Biochemist: The target is bacterial 50S ribosomal protein L29.

Target sequence: MSFVSQIMRKASIVERSEVPTQEKATKFEELVDEAGMIRDRMEASFKRLSSNEMETLGPGRRKEIAQLTETILKLKSKRKEFRSETIH

Starting binder: SGKSPKQTIKDSKAEIKKLKKLLKAAQAAFDNGENLPVDKNYDIWERIGSYQVRIKVAQNAIAKGEAA

Backbone model:
């Protein structure tokens, strides 16, 4: 199971919950922070790859980092939607 | 006295299978109401990568040995 799948599964549970929309926005902020920490760890690990490791792991890890970055942008967009919906 | 490259590939693939089972178990536990252990899952993900590199190194050793 990829980290994108893990984060998006948590996001789906929050979206389907019956909690207030402002609480959904807060929970999505937590998901953005969590995904950001994972991405930062992946980037640090990626920078430490030796030439041999880069040949084997580099392309796949670059793709995973890019997918996680895209996921973070989606989560931020959804959080903005939730914050807009709390306006009476 | 160490492992042959072919045995290393076999053992590394078995370890990756075990690690993937741990990720699946963590997901199943999450579906049943337990917390998702992101830090532990990150460590498992890095270990899978290490075994993938071991497999590639062993494959290269077999290719060099067959060419010699």
């Amino acid at each position: 199971m990829s980290f994108v799948s893990q984060i998006m599964r948590k996001a789906s549970i929050v979206e389907r919950s019956e909690v207030p929309t402002q609480e959904k926005a807060t929970k999505f902020e937590e998901l953005v922070d969590e995904a950001g920490m994972i991405r930062d760890r992946m980037e640090a690990s990626f920078k430490r790859l030796s030439s041999n490791e880069m040949e084997t792991l580099g392309p796949g890890r670059r793709k995973e980092i890019a997918q996680l970055t895209e996921t973070i942008l989606k989560l931020k967009s959804k959080r903005k939607e939730f914050r807009s919906e709390t306006i009476h | 006295s160490g492992k042959s490259p072919k045995q290393t590939i076999k053992d590394s693939k078995a370890e990756i299978k075990k690690l993937k089972k741990l990720l699946k178990a963590a997901q199943a536990a999450f579906d049943n109401g337990e917390n998702l252990p992101v830090d532990k899952n990150y460590d498992i993900w890095e270990r899978i990568g290490s075994y993938q590199v071991r497999i590639k190194v062993a494959q290269n050793a077999i290719a060099k040995g067959e060419a010699a």

Every structure and outcome here is computed, and none comes from a binding measurement.

What does L23A+D39M+W45P do?

Structural biologist: It gives a far poorer predicted binder, with no reliable placement on the target. Originally, binder D39 forms a salt bridge with target R41, W45 rests against target F3 and E64, and L23 makes no lasting contact. Proline removes a large ring and may distort the binder's second helix. The starting design remains the template, the best so far, on which each step builds.

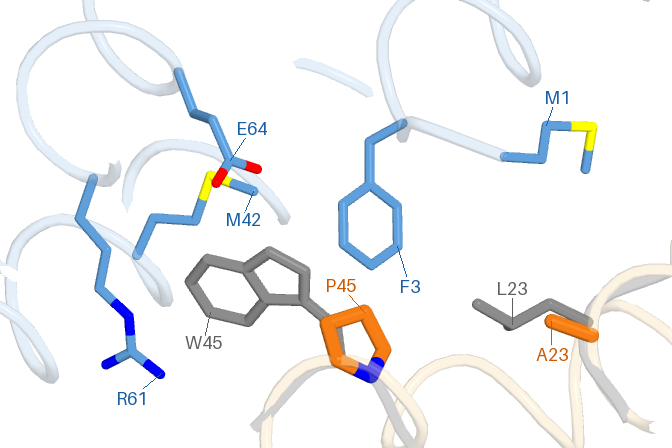
W45P and L23A on the earlier pose, near target F3, M42 and E64, with old side chains gray, new ones orange and target residues blue. Each close-up shows one of several predicted models, with close polar atoms joined by dashes; the text goes by what most predictions agree on, which may be fewer bonds.

Biochemist: What about Q27W+E46Q+V57I?

Structural biologist: That is a poorer predicted binder, and its position is uncertain. In the template, Q27 on the first helix touches target M1, E46 hydrogen-bonds to target S45, and V57 has no consistent partner. Added bulk or lost charge could be responsible.

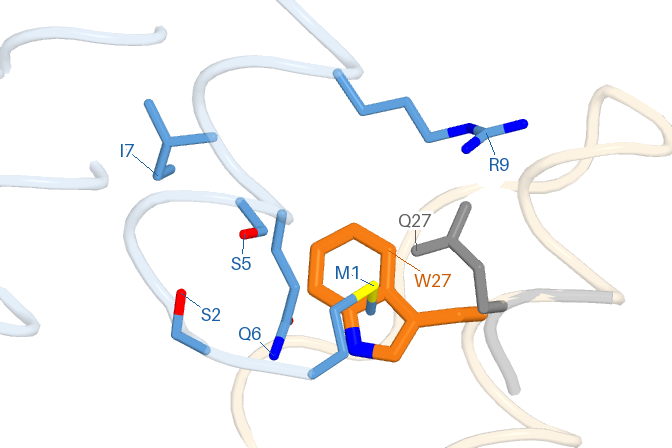
Q27W on the earlier pose, near target M1, Q6 and R9.

Biochemist: And F30D+D43S+E46L?

Structural biologist: A much poorer predicted binder results, without a dependable pose. Template F30 lies against target R9, K10 and I13, while D43 pairs with target R41. The edits remove that ring, that charge and the group bonding to target S45, so several losses may add up.

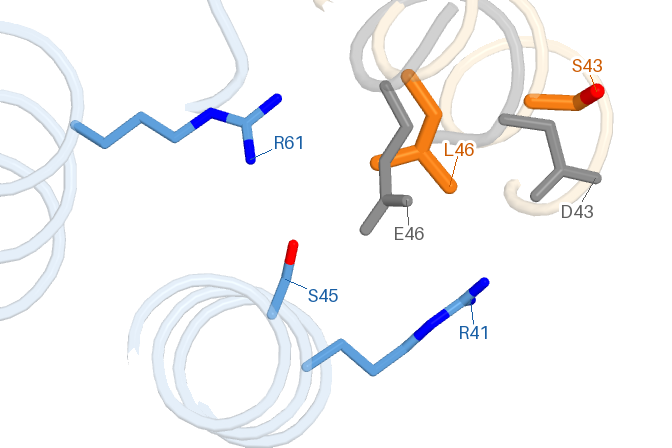
E46L and D43S on the earlier pose, with target R41, S45 and R61.

Biochemist: How does F30E+D43Q+W45R fare?

Structural biologist: It too is a far poorer predicted binder, with no clear docking. Two aromatic contacts give way to charged side chains, and target R41 loses an acidic partner. Arginine probably suits the surface around target F3 badly.

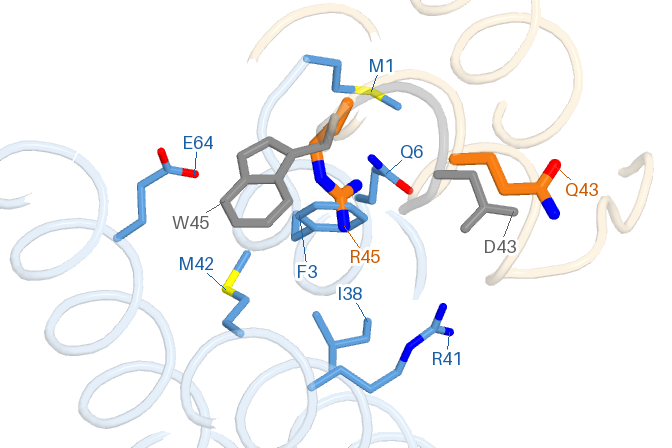
W45R and D43Q on the earlier pose, with target F3, R41 and E64.

Biochemist: What happens with D43W+W45L?

Structural biologist: The pair makes a much poorer predicted binder, whose contacts cannot be trusted. Tryptophan cannot replace the salt bridge to target R41, and leucine offers target F3 less surface than binder W45 does. Either could matter.

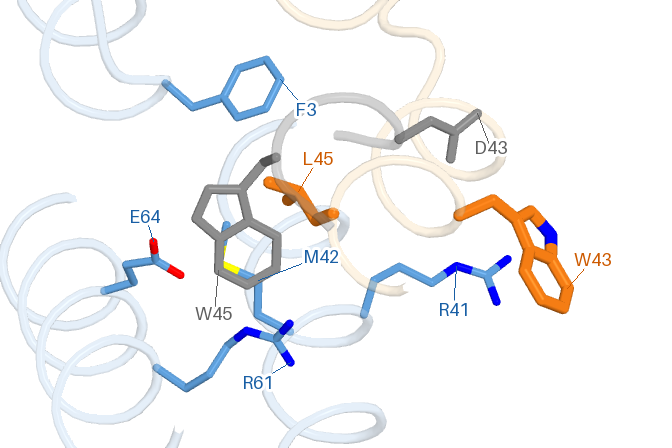
W45L and D43W, with target F3, R41 and M42.

Biochemist: And Q27E+K56R?

Structural biologist: This is a far better predicted binder and becomes the template. Binder E27 keeps the contact with target M1 and adds a salt bridge to target R9, while R56, like the lysine before it, only grazes target T56. Elsewhere, binder L36 reaches target M1 and E46 pairs with target R61. The new charge pairs plausibly help, though neither edit is tested alone.

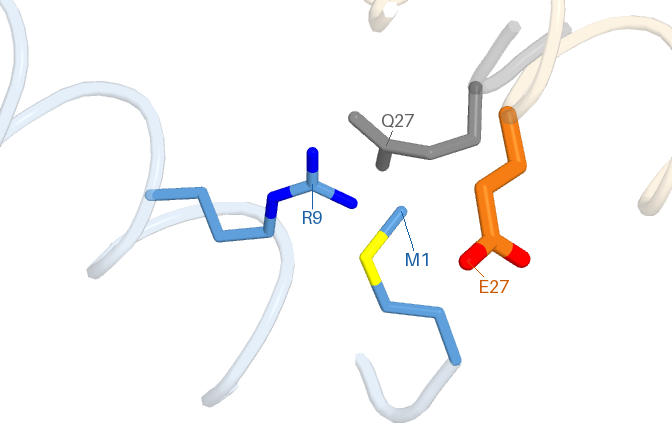
Q27E, with target M1 and R9.

Biochemist: What comes of N41Y+Y42D+W45M?

Structural biologist: A far poorer predicted binder, with no settled placement. In the template, N41 hydrogen-bonds to target Q6, Y42 nestles among target F3, I38, R41 and M42 while bonding to the target backbone, and W45 covers target F3, M42 and R61. Removing both rings probably leaves this largely hydrophobic patch poorly covered.

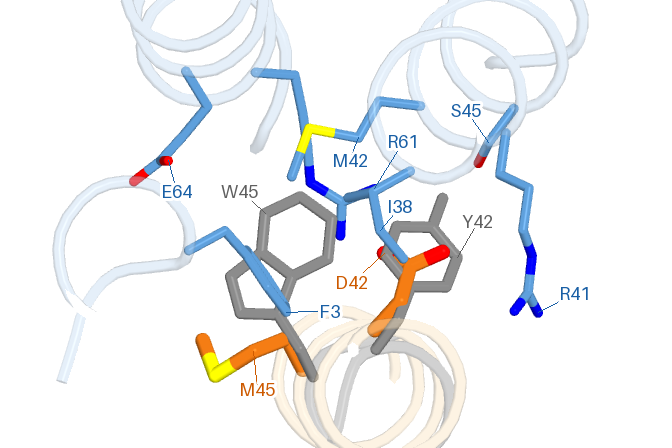
Y42D and W45M on the earlier pose, with target F3, I38, R41 and M42.

Biochemist: How about D31E+L36D+W45Q?

Structural biologist: The variant is a much poorer predicted binder and cannot be placed reliably. Template D31 pairs with target R9, and L36, in the loop, touches target M1 and Q6, with a backbone hydrogen bond to target K10. D31E preserves charge, so the polar replacements for L36 and W45 seem likelier causes.

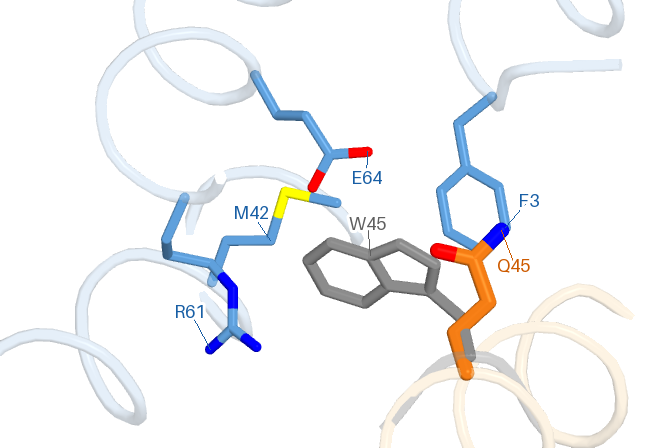
W45Q, with target F3, M42, R61 and E64.

Biochemist: And E27S+L36F+V53E?

Structural biologist: Again we get a far poorer predicted binder with an unresolved pose. Serine gives up the salt bridge to target R9, and phenylalanine enlarges the loop residue facing target M1 and Q6. Binder V53 sits against target E53, T56 and L57, where a glutamate might be repelled by the target's own.

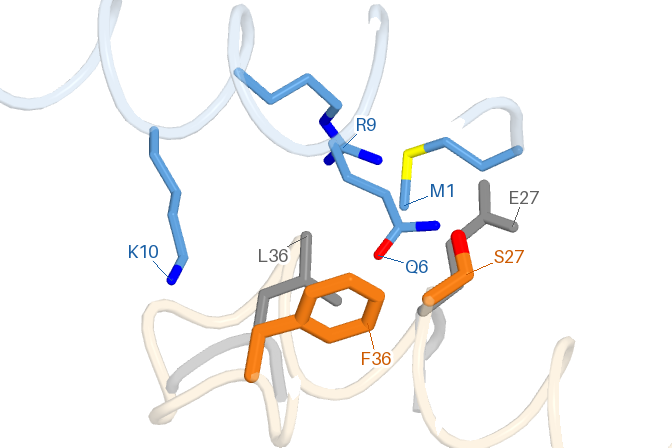
L36F and E27S on the earlier pose, with target M1, Q6, R9 and K10.

Biochemist: What does W45Y+R56Q+G65A do?

Structural biologist: It yields a better predicted binder, and all three edits join the template. Binder Y45 retains tryptophan's contacts with target F3, M42 and R61, and adds packing and a hydrogen bond with target E64. A ring with a polar tip seems to suit this mixed surface, although the edit is not isolated. Binder Q56 still just brushes target T56, and position 65 has no steady partner. Meanwhile, binder F30 shifts from target R9 and I13 toward M1, S2 and F3, and binder E27 leaves target M1.

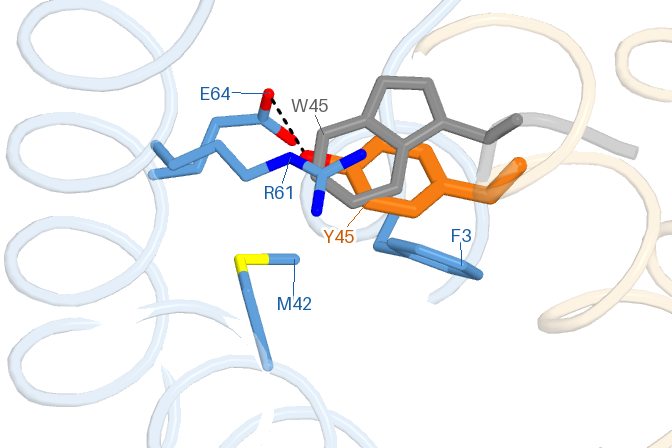
W45Y, with target F3, M42, R61 and E64.

Biochemist: What about N35Q+N41L?

Structural biologist: That is a much poorer predicted binder, lacking a convincing pose. Binder N35, in the loop, scarcely reaches target K10, whereas N41 hydrogen-bonds to target Q6. Leucine's side chain cannot make that bond, which is the more plausible cost.

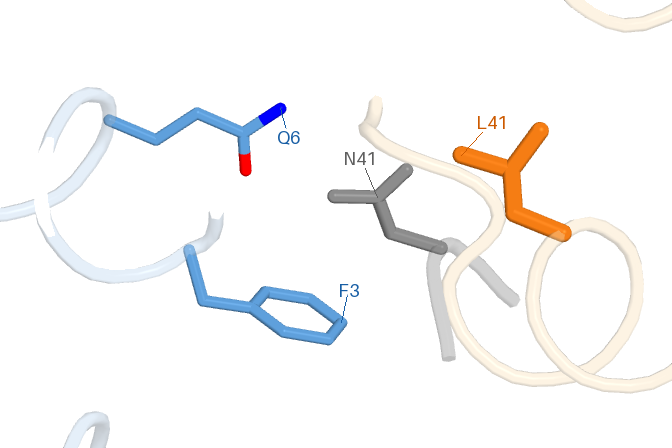
N41L on the earlier pose, with target F3 and Q6.

Biochemist: How does F30L+D43M+Q56D compare?

Structural biologist: It is a poorer predicted binder than the template. Binder L30 keeps target F3 and the backbone hydrogen bond with target Q6, but loses the ring's wider packing against target M1, S2 and Q6. Binder M43 drops the salt bridge to target R41. New hydrogen bonds, from binder D56 to target T56 and from Y42 to the backbone of target R41, apparently fail to compensate.

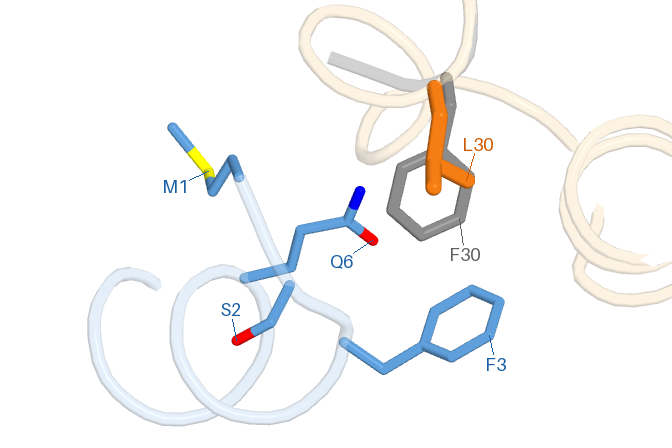
F30L, with target M1, S2, F3 and Q6.

Biochemist: And Q56K+A65G?

Structural biologist: Restoring these two starting residues gives a poorer predicted binder. Their own contacts don't explain it: position 56 still skims target T56, and 65 still lacks a partner. Binder F30 does move from target M1, S2 and F3 back toward R9 and K10, so the effect may be indirect, perhaps because glycine supports a helix less well than alanine. This cautions against crediting the earlier gain to Y45 alone.

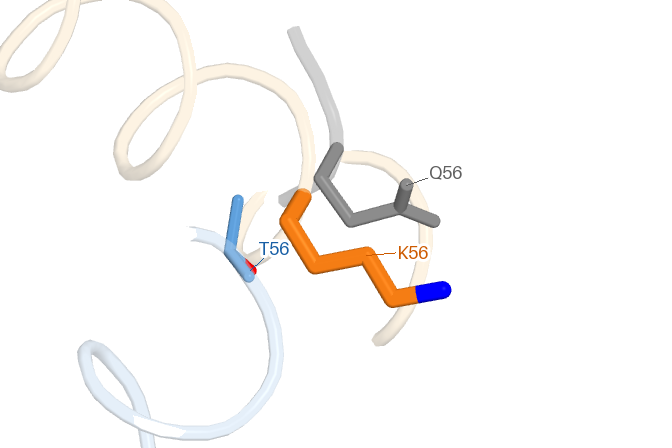
Q56K, with target T56.

Biochemist: What happens with E34D+G49F?

Structural biologist: The result is a far poorer predicted binder. The binder's loop residue E34 lies along target Q6, R9 and K10, with a salt bridge to R9 and a backbone hydrogen bond to K10. The shorter aspartate keeps only the salt bridge. Binder F49 presses against target L57, which glycine hardly reaches, but V53 loses target T56. Reduced reach in the loop and crowding on the helix are both possible causes.

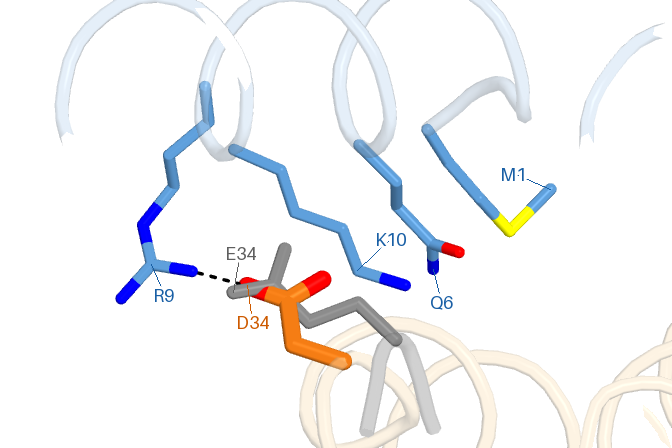
E34D, with target Q6, R9 and K10.

Biochemist: How about F30W+E34Q+V53A?

Structural biologist: Together they make a much poorer predicted binder. Binder W30 still covers target M1, F3 and Q6, but loses S2 and hydrogen-bonds to the backbone of M1 instead of to Q6. Binder Q34 trades the salt bridge with target R9 for a hydrogen bond and loses target K10. Binder A53 keeps valine's partners with less bulk, while Q52 loses target L57. The weakened loop contacts may contribute.

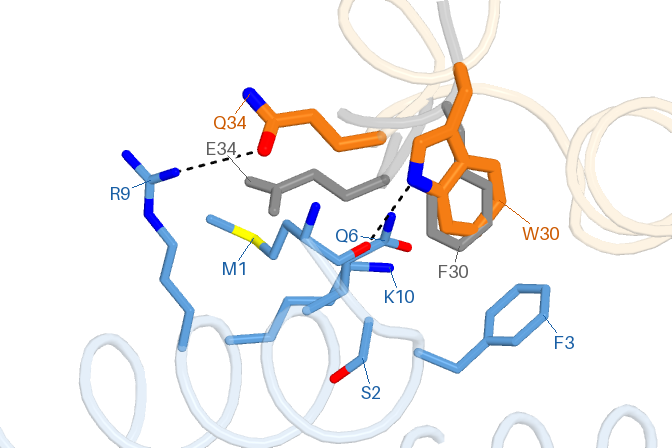
F30W and E34Q, with target M1, F3, Q6, R9 and K10.

Biochemist: And N41L+Q52Y?

Structural biologist: This is a far poorer predicted binder, with no trustworthy placement. Leucine again removes the amide that bonds to target Q6, and tyrosine adds bulk where binder Q52 meets target L57. Both steps containing N41L fare badly, which points toward that edit without isolating it.

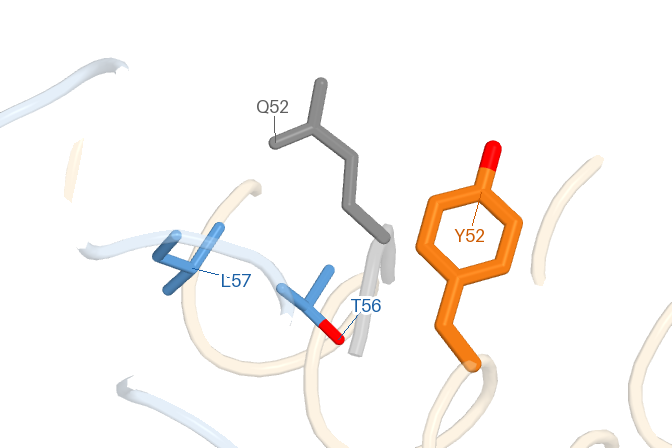
Q52Y on the earlier pose, with target T56 and L57.

Biochemist: What does F30L+E34D+N41Y give?

Structural biologist: A much poorer predicted binder, with a rearranged interface. Binder L30 exchanges the ring's packing for a backbone-to-backbone hydrogen bond with target M1. Binder D34 leaves target Q6, R9 and K10 and merely grazes M1, while binder Y41 leans on target F3 instead of bonding to Q6. Binder Y42 loses target F3, and D43 loses target R41, suggesting that the disturbance spreads well beyond the edits.

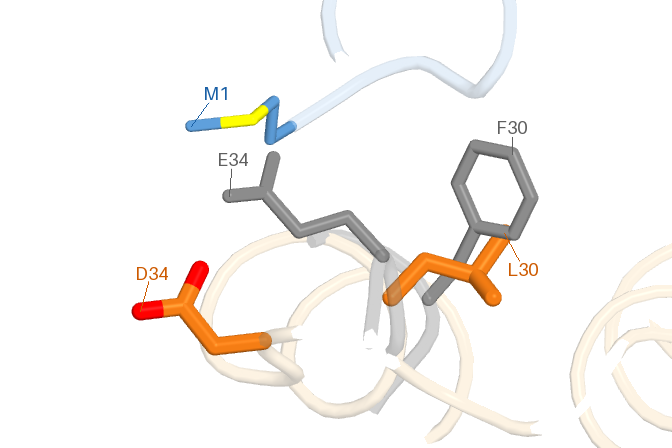
E34D and F30L near target M1, with the old binder laid onto the new pose.

Biochemist: Which design comes out best overall?

Structural biologist: The template carrying Q27E+W45Y+K56Q+G65A, a far better predicted binder than the start, with a confidently modelled interface.

Its sequence: SGKSPKQTIKDSKAEIKKLKKLLKAAEAAFDNGENLPVDKNYDIYERIGSYQVRIQVAQNAIAKAEAA

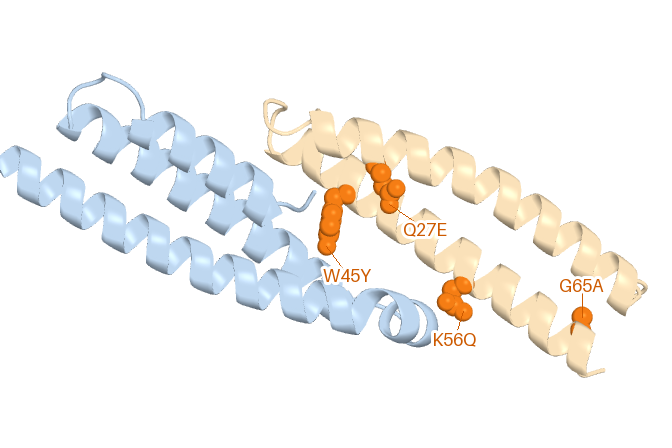
The final complex, with the target pale blue, the binder pale orange and side chains that differ from the start as orange spheres.

Biochemist: So what does this target want from a binder?

Structural biologist: The predictions favor aromatic rings surrounded by acids and hydrogen-bonding groups. Binder Y42 and Y45 cover target F3 and M42, with Y45 also bonding to target E64, and F30 covers the target's first few residues. Acids meet the target's arginines: binder E34 pairs with target R9, D39 and D43 with target R41, and E46 with target R61. Binder N41 supplies an amide for target Q6, while Q52 and the compact, nonpolar V53 rest against target L57. Binder E27, Q56 and A65 accompany the gains, though they lie outside the main final contacts.

The predictions disfavor removing the binder's rings at 30, 42 or 45, shortening or neutralizing E34, replacing N41 with leucine or tyrosine, and stripping the acids that face target R41. Because every step combines edits, these preferences are inferred from recurring patterns and contacts.